Mutating an antibody Fv against a UPAR/Ly6 domain-containing protein

Target, a UPAR/Ly6 domain-containing protein from Vespertilionidae (residues unprefixed): ALRCFKCDLLNATGVCEHGEGSCQAMGSQECFLRKVYEDDRFQYGYQGCRDLCISMFILKPNTLVTIECCHDVSFCNRL

Starting Fv (heavy chain H: and light chain L:, each numbered sequentially): VH: QVQLQQSGPELVRPGVSVKISCKGSGYTSDDRLMHWVKQSHAESLEWIGVIILDTRMANYNQKFKDKATMTVDISSSTAYLELARLTSEDSAIYYCARVNPSTGSFLYWGQGTLVTVSS VL: DIVMTQTPKFLLVSAGDKVTITCKASQSVNNYLTWYQQKPGQSPKLLIYYASNRHAGVPDRFTGSGYGTDFTFTISTVQAEDLAVYFCQQLNTNTRTFGGGTKVEIK

The two are predicted to dock like this:
């Protein structure tokens, strides 16, 4: 079974401030990592299990948001 | 001083592929994007796409989705643009470019790589 | 995708003339608009970011204005070295769209 990191708020140093744990990906769920960068510097992120996860990114002039999905190995959504 | 050095000109026949390199120097590790731009003639700049250098995630202009593949070799700090199944319409100058992360503007451009597809 | 319509396509002017170039976006890009200059045989160079801010070292004769969909770039007193193609670019969406370019020649 696929298990993933779970964190409701990763801070800029990669430490989970809220909701630290793990989740089991059920059915078609994948491990999920969302990272927010401002001025090319990591600011905060989120980890968990998600249905319909699609790896993508959103680019604004000074902001990059990445969404990374994986299912190859447990805890693949490592920061 | 940020500098982007591209590989030299290519003269190729239709139907083959070409791979252009872009090697960066003089920037900090917090630059994580590489953009690619096609210039078919003096008044035609087209954005091909952007690749995130550390994750290798890429977003392509839909026009180039079946033509272009962007890759990166992190160990050598080199980005690549591969163009497949070349036709005369692919003859152009291809630029790599990096942005000012506070504004997103294309501040640093490579010198350009001329690709000529001849029959 | 956002379409950038840049006009005019070509200007033939005398030194000392005022040059005005416009870009119109098919939908709002806020102030996320950039102007570039490309002299013959060179890579593009950044002139103006966020619609109206001159990049460091850019002479005062180059100005930009606008917000939303309508943007204007002006060279107040054109000089011989300003012979170039000028491009706008919107940065509001992932697909970075350029205008069609304006060739400025000095007679």
């Amino acid at each position: 079974a696929l298990r993933c990191f779970k964190c409701d708020l990763l801070n800029a140093t990669g430490v989970c401030e809220h909701g630290e744990g793990s989740c089991q990906a059920m059915g078609s769920q994948e491990c999920f990592l969302r990272k927010v960068y401002e001025d090319d510097r990591f600011q905060y992120g989120y980890q968990g299990c998600r249905d319909l996860c699609i790896s993508m990114f959103i680019l604004k002039p000074n902001t990059l948001v990445t969404i990374e999905c994986c299912h190859d190995v447990s805890f693949c959504n490592r920061l | 001083q940020v500098q982007l050095q591209q590989s030299g000109p290519e003269l190729v026949r239709p139907g083959v592929s070409v791979k252009i390199s872009c090697k960066g120097s003089g920037y900090t590790s917090d630059d994580r994007l590489m953009h690619w731009v096609k210039q078919s003639h003096a008044e035609s700049l087209e954005w091909i796409g952007v690749i995130i250098l550390d994750t290798r995630m890429a977003n392509y202009n839909q026009k180039f989705k079946d033509k272009a593949t962007m890759t990166v070799d992190i160990s050598s700090s080199t980005a690549y643009l591969e163009l497949a199944r070349l036709t005369s319409e692919d003859s152009a100058i291809y630029y790599c470019a990096r942005v000012n992360p506070s504004t997103g503007s294309f501040l640093y451009w490579g010198q350009g790589t001329l690709v000529t597809v001849s029959s | 995708d956002i379409v950038m319509t840049q006009t005019p396509k070509f200007l033939l002017v005398s030194a000392g003339d005022k040059v005005t170039i416009t870009c119109k976006a098919s939908q709002s890009v806020n102030n996320y608009l950039t102007w570039y200059q490309q002299k013959p045989g060179q890579s593009p160079k950044l002139l103006i970011y966020y619609a109206s801010n001159r990049h460091a070292g850019v002479p005062d004769r180059f100005t930009g204005s606008g917000y939303g969909t309508d943007f204007t770039f002006t060279i107040s007193t054109v000089q011989a070295e300003d012979l170039a193609v000028y491009f706008c670019q919107q940065l509001n969406t992932n697909t970075r769209t350029f205008g069609g370019g304006t060739k400025v020649e000095i007679k």

All structures and binding effects here are computed, not measured.

1. With H:Asp31Lys, H:Ile52Tyr, H:Thr103Met and L:Thr93Phe, the Fv is predicted to bind far less readily than the starting design. H:Ile52 originally rests against Phe57 and Leu64, where tyrosine may be too bulky. Lysine at H:31 would remove a like-charge pairing with Asp40, but the candidate has no reliable pose in which to check either idea.

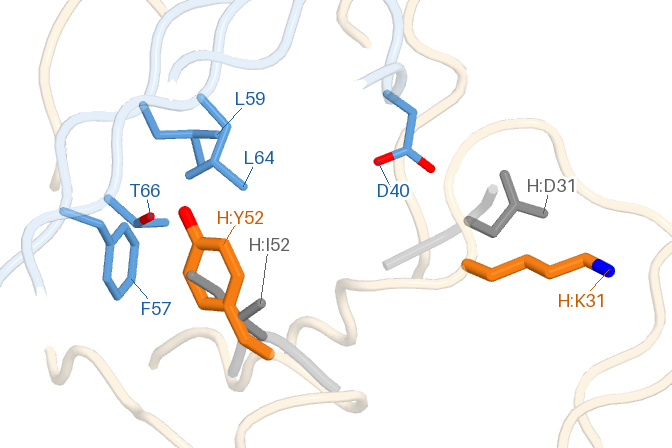
H:Ile52Tyr and H:Asp31Lys overlaid on the earlier pose near Asp40, Phe57 and Leu64, with old side chains gray, new ones orange and target residues blue. Only one of the repeated predictions is pictured each time, with dashes for its possible hydrogen bonds; the discussion ignores those that don't recur across predictions.

2. Judged against the running best, H:Pro101Leu, L:Thr93Lys and L:Asn94Gly confer greatly diminished predicted binding. They replace a proline lying against Asp39 and Asp40 and an asparagine that hydrogen-bonds to the backbone of Phe57 and Leu59. Losing proline and adding glycine could loosen both CDR3 loops, though the new complex is too uncertain to interpret.

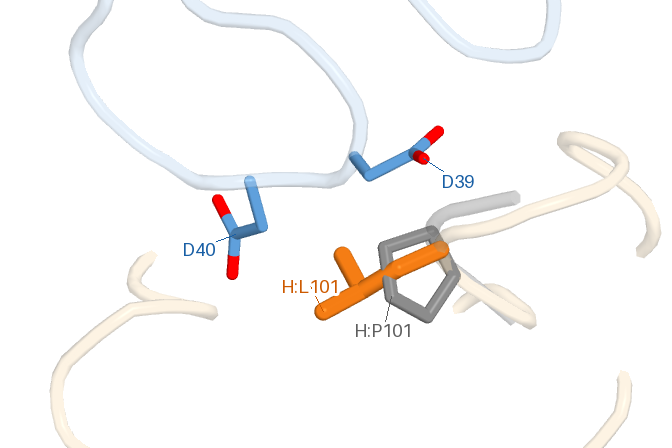
H:Pro101Leu overlaid on the earlier pose beside Asp39 and Asp40.

3. The candidate carrying H:Arg32Tyr, H:Pro101Arg and H:Ser102Asp is modelled as a severely compromised binder. In the running best, H:Arg32 lies against Tyr37 and Leu64 and holds Asp40 through hydrogen bonds and a salt bridge. Tyrosine cannot supply that charge, and H:Asp102 may be repelled by Asp39. No dependable pose emerges.

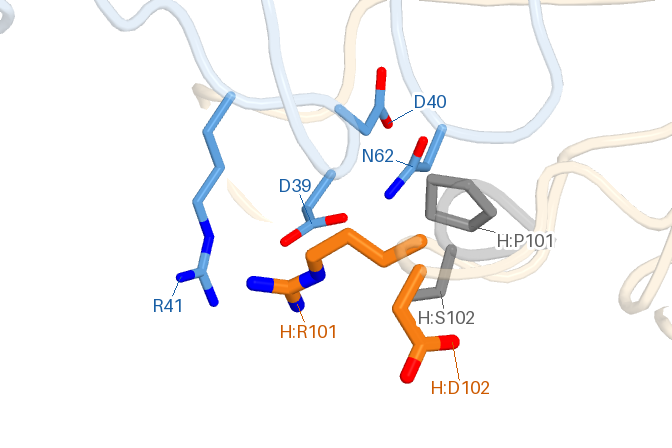
H:Pro101Arg and H:Ser102Asp with Asp39, Asp40, Arg41 and Asn62.

4. With H:Thr103Arg and L:Tyr32Leu, the Fv is expected to bind far less readily. Both positions border Pro61, which the tyrosine packs against and the threonine only grazes. The candidate cannot be placed reliably on the target, so the cause stays open.

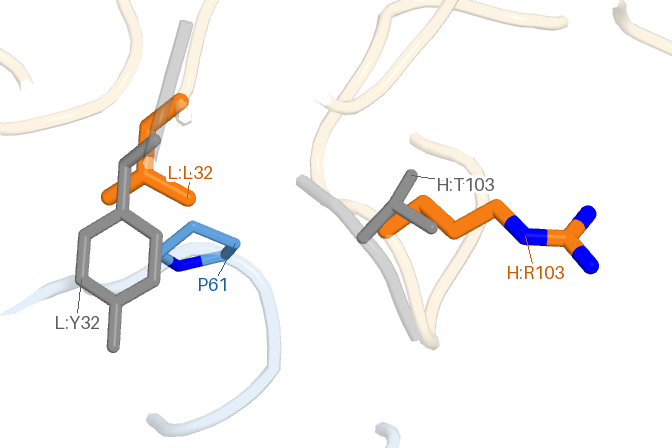
L:Tyr32Leu and H:Thr103Arg around Pro61.

5. Relative to the running best, H:Asp30Glu and L:Asn30Asp confer improved predicted binding. In CDR-H1, packing against Asp40 gives way to glancing contact with Asp40 and Arg41, while L:30 makes no lasting contact in either form. The contacts do not explain the gain. Both mutations enter the running best.

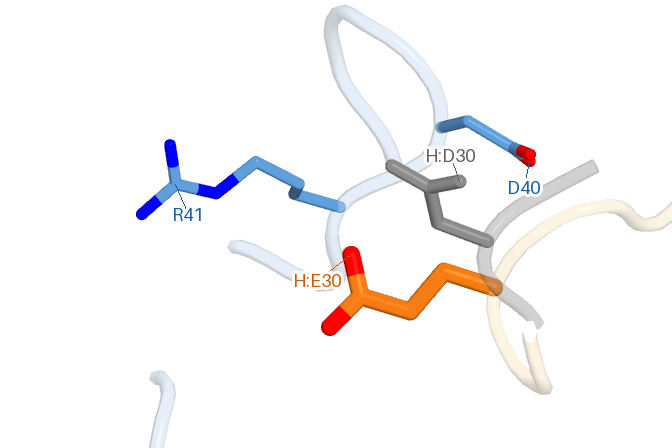
H:Asp30Glu beside Asp40 and Arg41.

6. The candidate with H:Ser102Phe, H:Thr103Lys and L:Asn94Ile is predicted to be a much poorer binder. H:Phe102 gains packing against Asp39 as H:Pro101 loses it, and H:Lys103 only brushes Pro61. L:Ile94 lies against Phe57 and Leu59 without asparagine's hydrogen bonds, and L:Asn92 loses its bonds to Lys60. The added nonpolar contact apparently fails to offset these polar losses.

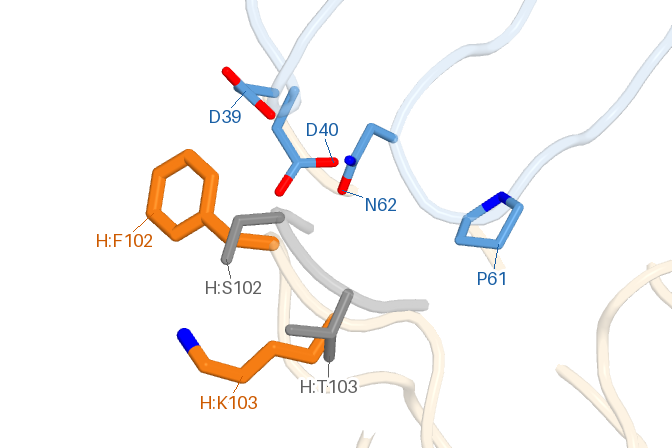
H:Ser102Phe and H:Thr103Lys with Asp39, Asp40, Pro61 and Asn62.

7. Given H:Arg32Tyr, H:Val50Trp and H:Asn59Lys, the Fv is computed to bind far less readily. The charged partner of Asp40 is again removed, and two CDR-H2 side chains that touch Phe57 become larger. Crowding there is plausible, but no trustworthy pose is available to confirm it.

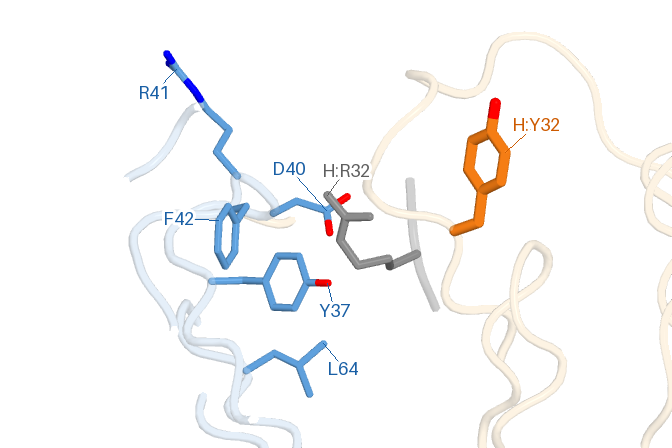
H:Arg32Tyr overlaid on the earlier pose near Tyr37, Asp40 and Leu64.

8. Judged against the running best, H:Pro101Arg, L:Tyr50Leu and L:Arg96Ile confer diminished predicted binding. H:Arg101 forms a salt bridge with Asp40 and hydrogen-bonds to the backbone from Lys60 through Thr63. However, H:Arg32 loses its own bridge to Asp40, suggesting competition, and H:Gly104 and L:Asn92 lose their backbone bonds. L:Leu50 and L:Ile96 also let go of Pro61 and Leu59, respectively, so the new contacts come with the loss of established ones.

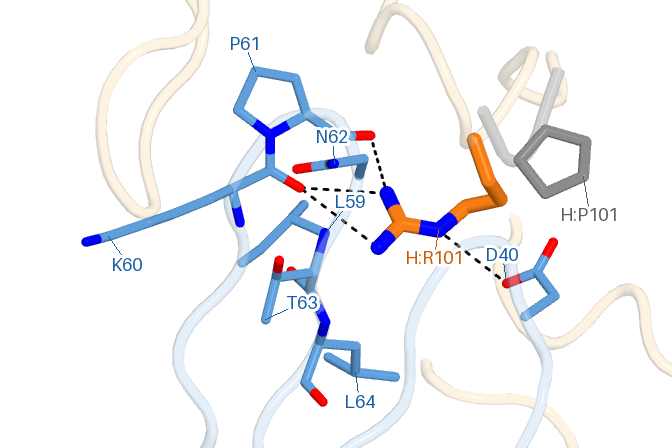
H:Pro101Arg with Asp40 and the stretch from Leu59 to Leu64.

9. The candidate combining H:Glu30Thr, H:Asn59Asp, H:Thr103His and L:Tyr32Asp is modelled as an improved binder. H:Asp59 keeps the contact with Phe57 and L:Asp32 keeps that with Pro61, so L:32 need not be aromatic. H:Thr30 and H:His103 remain peripheral, and L:Asn92 loses a side-chain bond to Lys60. Nothing here clearly accounts for the gain. All four mutations carry forward.

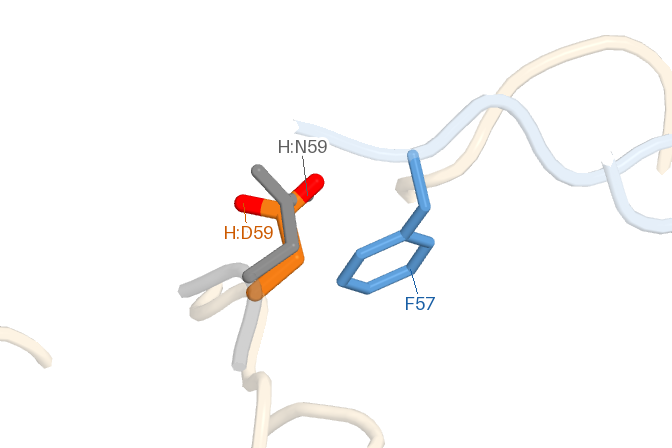
H:Asn59Asp next to Phe57.

10. With H:Asp31Thr, H:Ser102Thr, L:Tyr50Phe and L:Asn94Ser, the Fv is predicted to bind far less readily. H:Thr31 swaps a like-charge pairing with Asp40 for a backbone hydrogen bond, H:Thr102 meets Asp39, and L:Phe50 still covers Pro61. The visible losses lie in CDR-L3, making it the likeliest cause: the shorter L:Ser94 falls out of contact, and the L:Asn92 backbone releases Lys60.

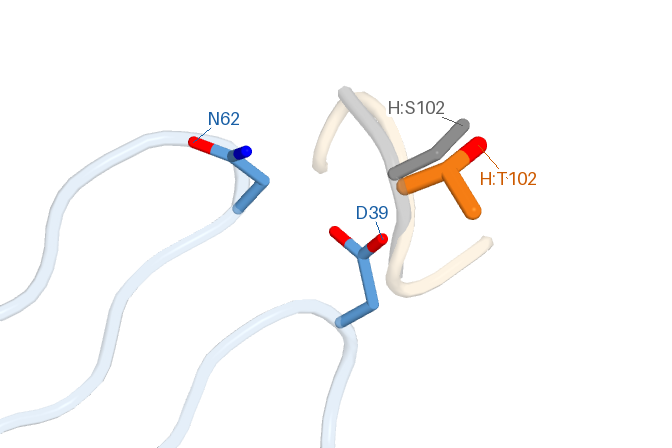
H:Ser102Thr near Asp39 and Asn62.

11. Compared with the running best, L:Tyr50Met and L:Asn94Ser confer sharply diminished computed binding. Neither new side chain keeps a stable hold on the target. The pose shifts, L:Asn92 again loses Lys60, and H:Arg32 loses part of its grip on Asp40. These light-chain positions may therefore help orient the whole Fv.

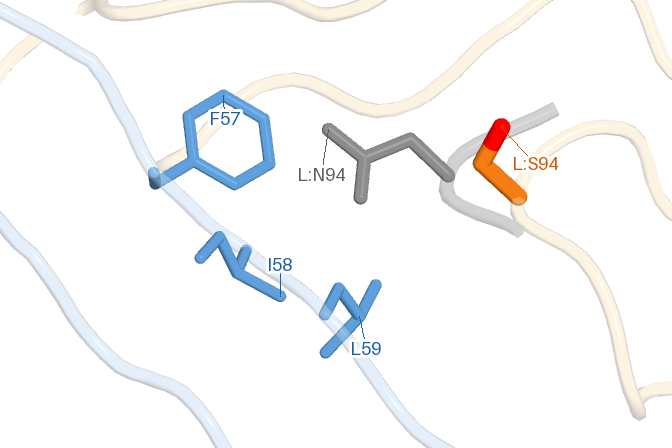
L:Asn94Ser alongside Phe57, Ile58 and Leu59.

12. The candidate with H:Asp31Ser and H:Met57Gln is predicted to bind about as well as the running best. Serine removes the negative charge near Asp40. Glutamine keeps the Phe57 contact and trades packing against Ser55 and Met56 for a hydrogen bond to the Met56 backbone. The changes may be neutral or may cancel, and neither is kept.

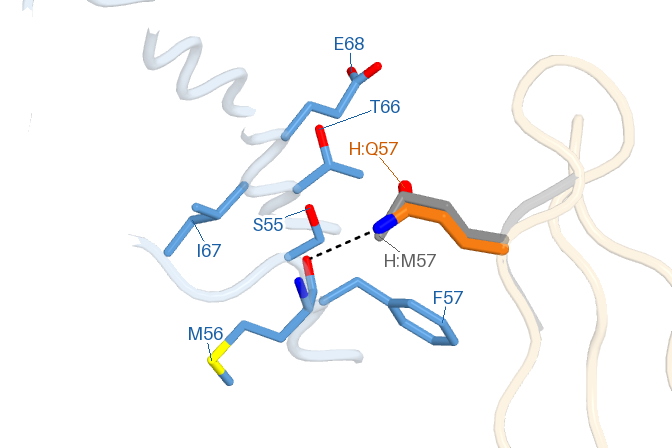
H:Met57Gln with Ser55, Met56, Phe57 and Thr66 through Glu68.

13. Carrying H:Arg32His, H:Val50Thr, H:Ala58Leu and H:Asp59Thr, the Fv is expected to bind far less readily. The three CDR-H2 positions meet Phe57 much as before. H:His32 still touches Tyr37 and hydrogen-bonds to Asp40, but lacks the salt bridge, the backbone bonds and the reach to Leu64. This points to arginine's length and charge, although the mutation is not tested alone.

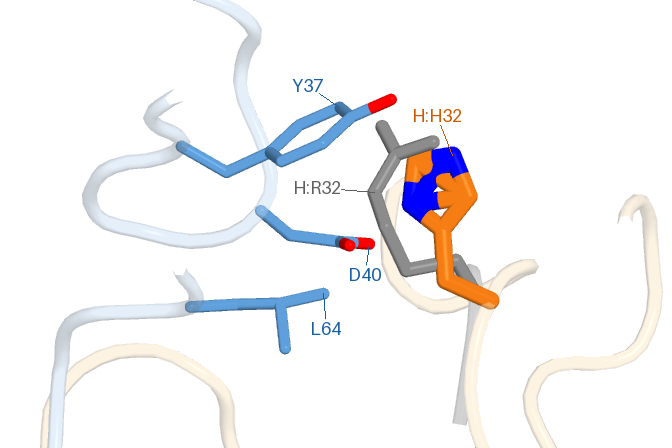
H:Arg32His among Tyr37, Asp40 and Leu64.

14. Judged against the running best, H:Asp59Asn, H:Val99Arg and L:Arg96Lys confer improved predicted binding. Each new side chain gains a hydrogen bond to the target backbone: H:Asn59 at Phe57, L:Lys96 at Leu59, and H:Arg99 at Pro61, from a position previously out of contact. H:Val50 also gains Leu59. These additions plausibly outweigh the loss of L:Asn94's bonds to Phe57 and Leu59, which are evidently dispensable here. All three mutations join the running best.

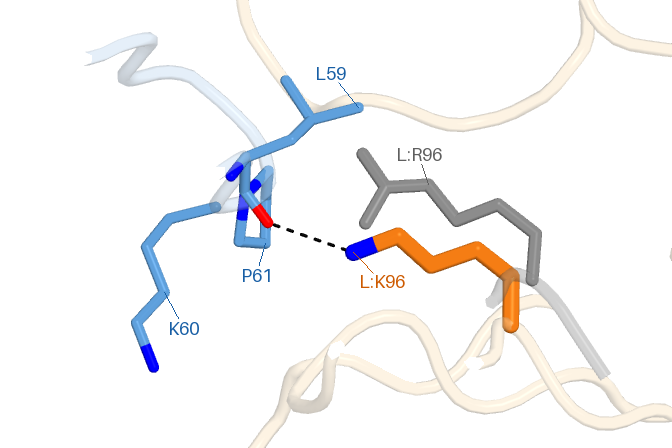
L:Arg96Lys beside Leu59, Lys60 and Pro61.

15. The candidate bearing H:Arg32Glu, H:His35Gln and L:Tyr50Ile is modelled as a severely compromised binder. Glutamate reverses the charge facing Asp40, and isoleucine removes a ring from Pro61, whereas H:His35 only skims Leu59 to begin with. Repulsion from Asp40 is a reasonable suspect, but the new contacts cannot be determined with confidence.

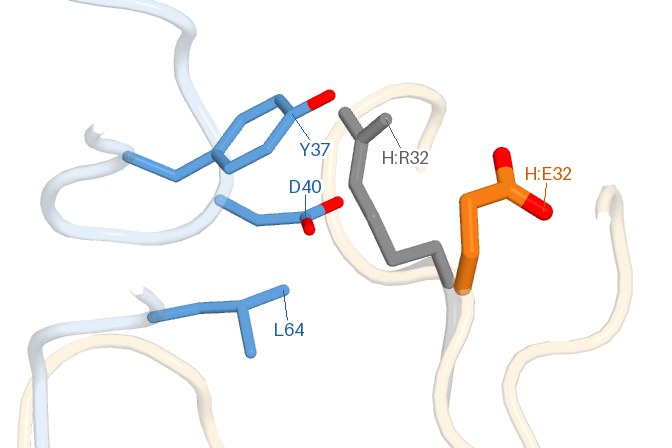
H:Arg32Glu overlaid on the earlier pose with Tyr37, Asp40 and Leu64.

16. With H:Leu33Glu and H:Ala58Gln, the Fv is computed to bind far less readily. H:Leu33 makes a hydrophobic contact with Leu59, where a carboxylate would probably be costly to bury. The Fv adopts a different pose, with H:Glu33 hydrogen-bonded to the backbone of the like-charged Asp51 and H:Gln58 grazing Leu52.

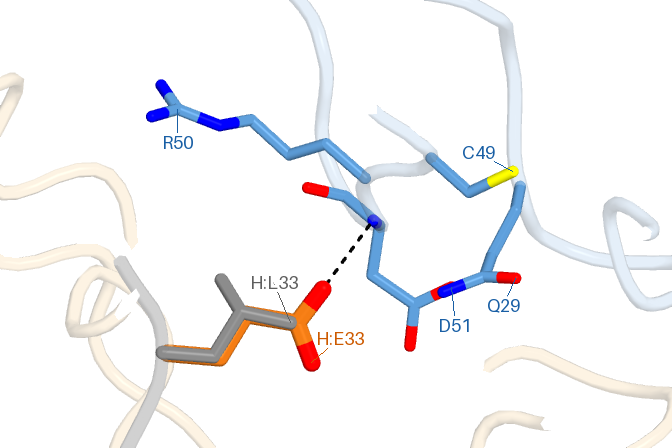
H:Leu33Glu near Gln29, Cys49, Arg50 and Asp51, with the old binder overlaid on the new pose.

17. Relative to the running best, H:Asp31Tyr and H:Arg99Leu confer greatly diminished predicted binding. Leucine's side chain cannot hydrogen-bond to the Pro61 backbone and only brushes Leu59. H:Tyr31 gains a backbone bond to Asp40 while H:Arg32 loses its own. Either mutation could be responsible, and new H:Met57 contacts with Thr66 and Glu68 do not compensate.

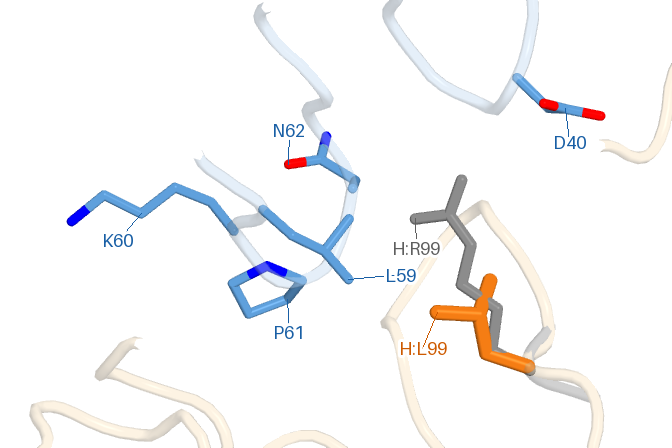
H:Arg99Leu with Asp40 and Leu59 through Asn62.

18. The candidate with H:Pro101Lys and H:Ser102Tyr is predicted to be a poorer binder. Lysine retains proline's packing against Asp39 and Asp40 without forming a salt bridge, and tyrosine adds contact with Asp39. Meanwhile H:Arg32 loses packing and hydrogen bonds to Asp40. As in candidate 8, a long cation at H:101 may disturb that pairing. Neither mutation is kept.

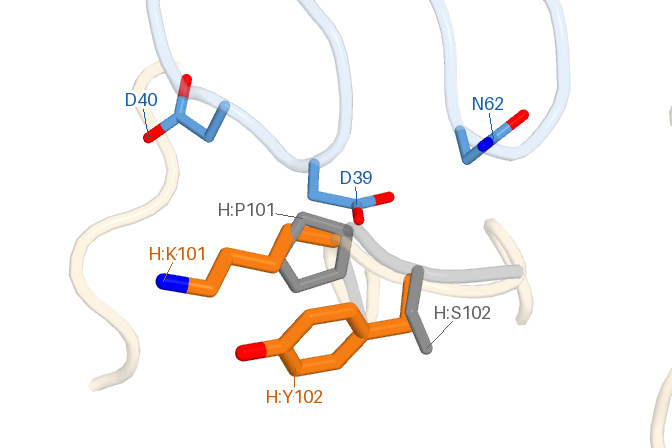
H:Pro101Lys and H:Ser102Tyr near Asp39, Asp40 and Asn62.

Candidate 14 is the overall best, with a confidently modelled interface and far better predicted binding than the start. It carries H:Asp30Thr, H:Val99Arg, H:Thr103His, L:Asn30Asp, L:Tyr32Asp and L:Arg96Lys, while H:59 has returned to asparagine.

Final Fv: VH: QVQLQQSGPELVRPGVSVKISCKGSGYTSTDRLMHWVKQSHAESLEWIGVIILDTRMANYNQKFKDKATMTVDISSSTAYLELARLTSEDSAIYYCARRNPSHGSFLYWGQGTLVTVSS VL: DIVMTQTPKFLLVSAGDKVTITCKASQSVDNDLTWYQQKPGQSPKLLIYYASNRHAGVPDRFTGSGYGTDFTFTISTVQAEDLAVYFCQQLNTNTKTFGGGTKVEIK

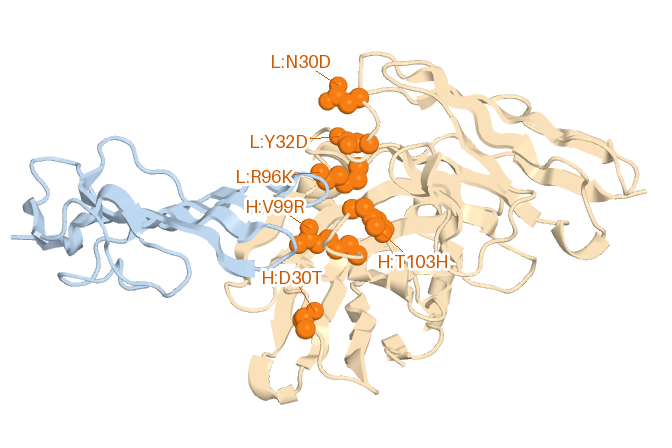
The final complex, with the target pale blue, the binder pale orange and side chains that differ from the start as orange spheres.

The predictions favor a binder that grips both the acidic loop at Asp40 and the stretch from Phe57 to Pro61, although grouped mutations leave individual roles inferred. Asp40 is best served by arginine at H:32. The hydrophobic patch of Phe57, Leu59 and Leu64 suits aliphatic residues at H:33, H:50 and H:52. The target's exposed backbone suits the hydrogen-bond donors H:Asn59, H:Arg99 and L:Lys96, supported by backbone bonds from H:Gly104 and L:Asn92. The favored designs also keep an aromatic ring at L:50 against Pro61, proline at H:101 and asparagine at L:94, the last perhaps as much for loop shape as for its hydrogen bonds.

The predictions disfavor replacing H:Arg32 or L:Asn94, placing an acid at H:33 or a long cation at H:101, and crowding Phe57 with large aromatics. Extra packing at the edge of the site, as at H:102, brings no net predicted gain when established contacts are lost along with it.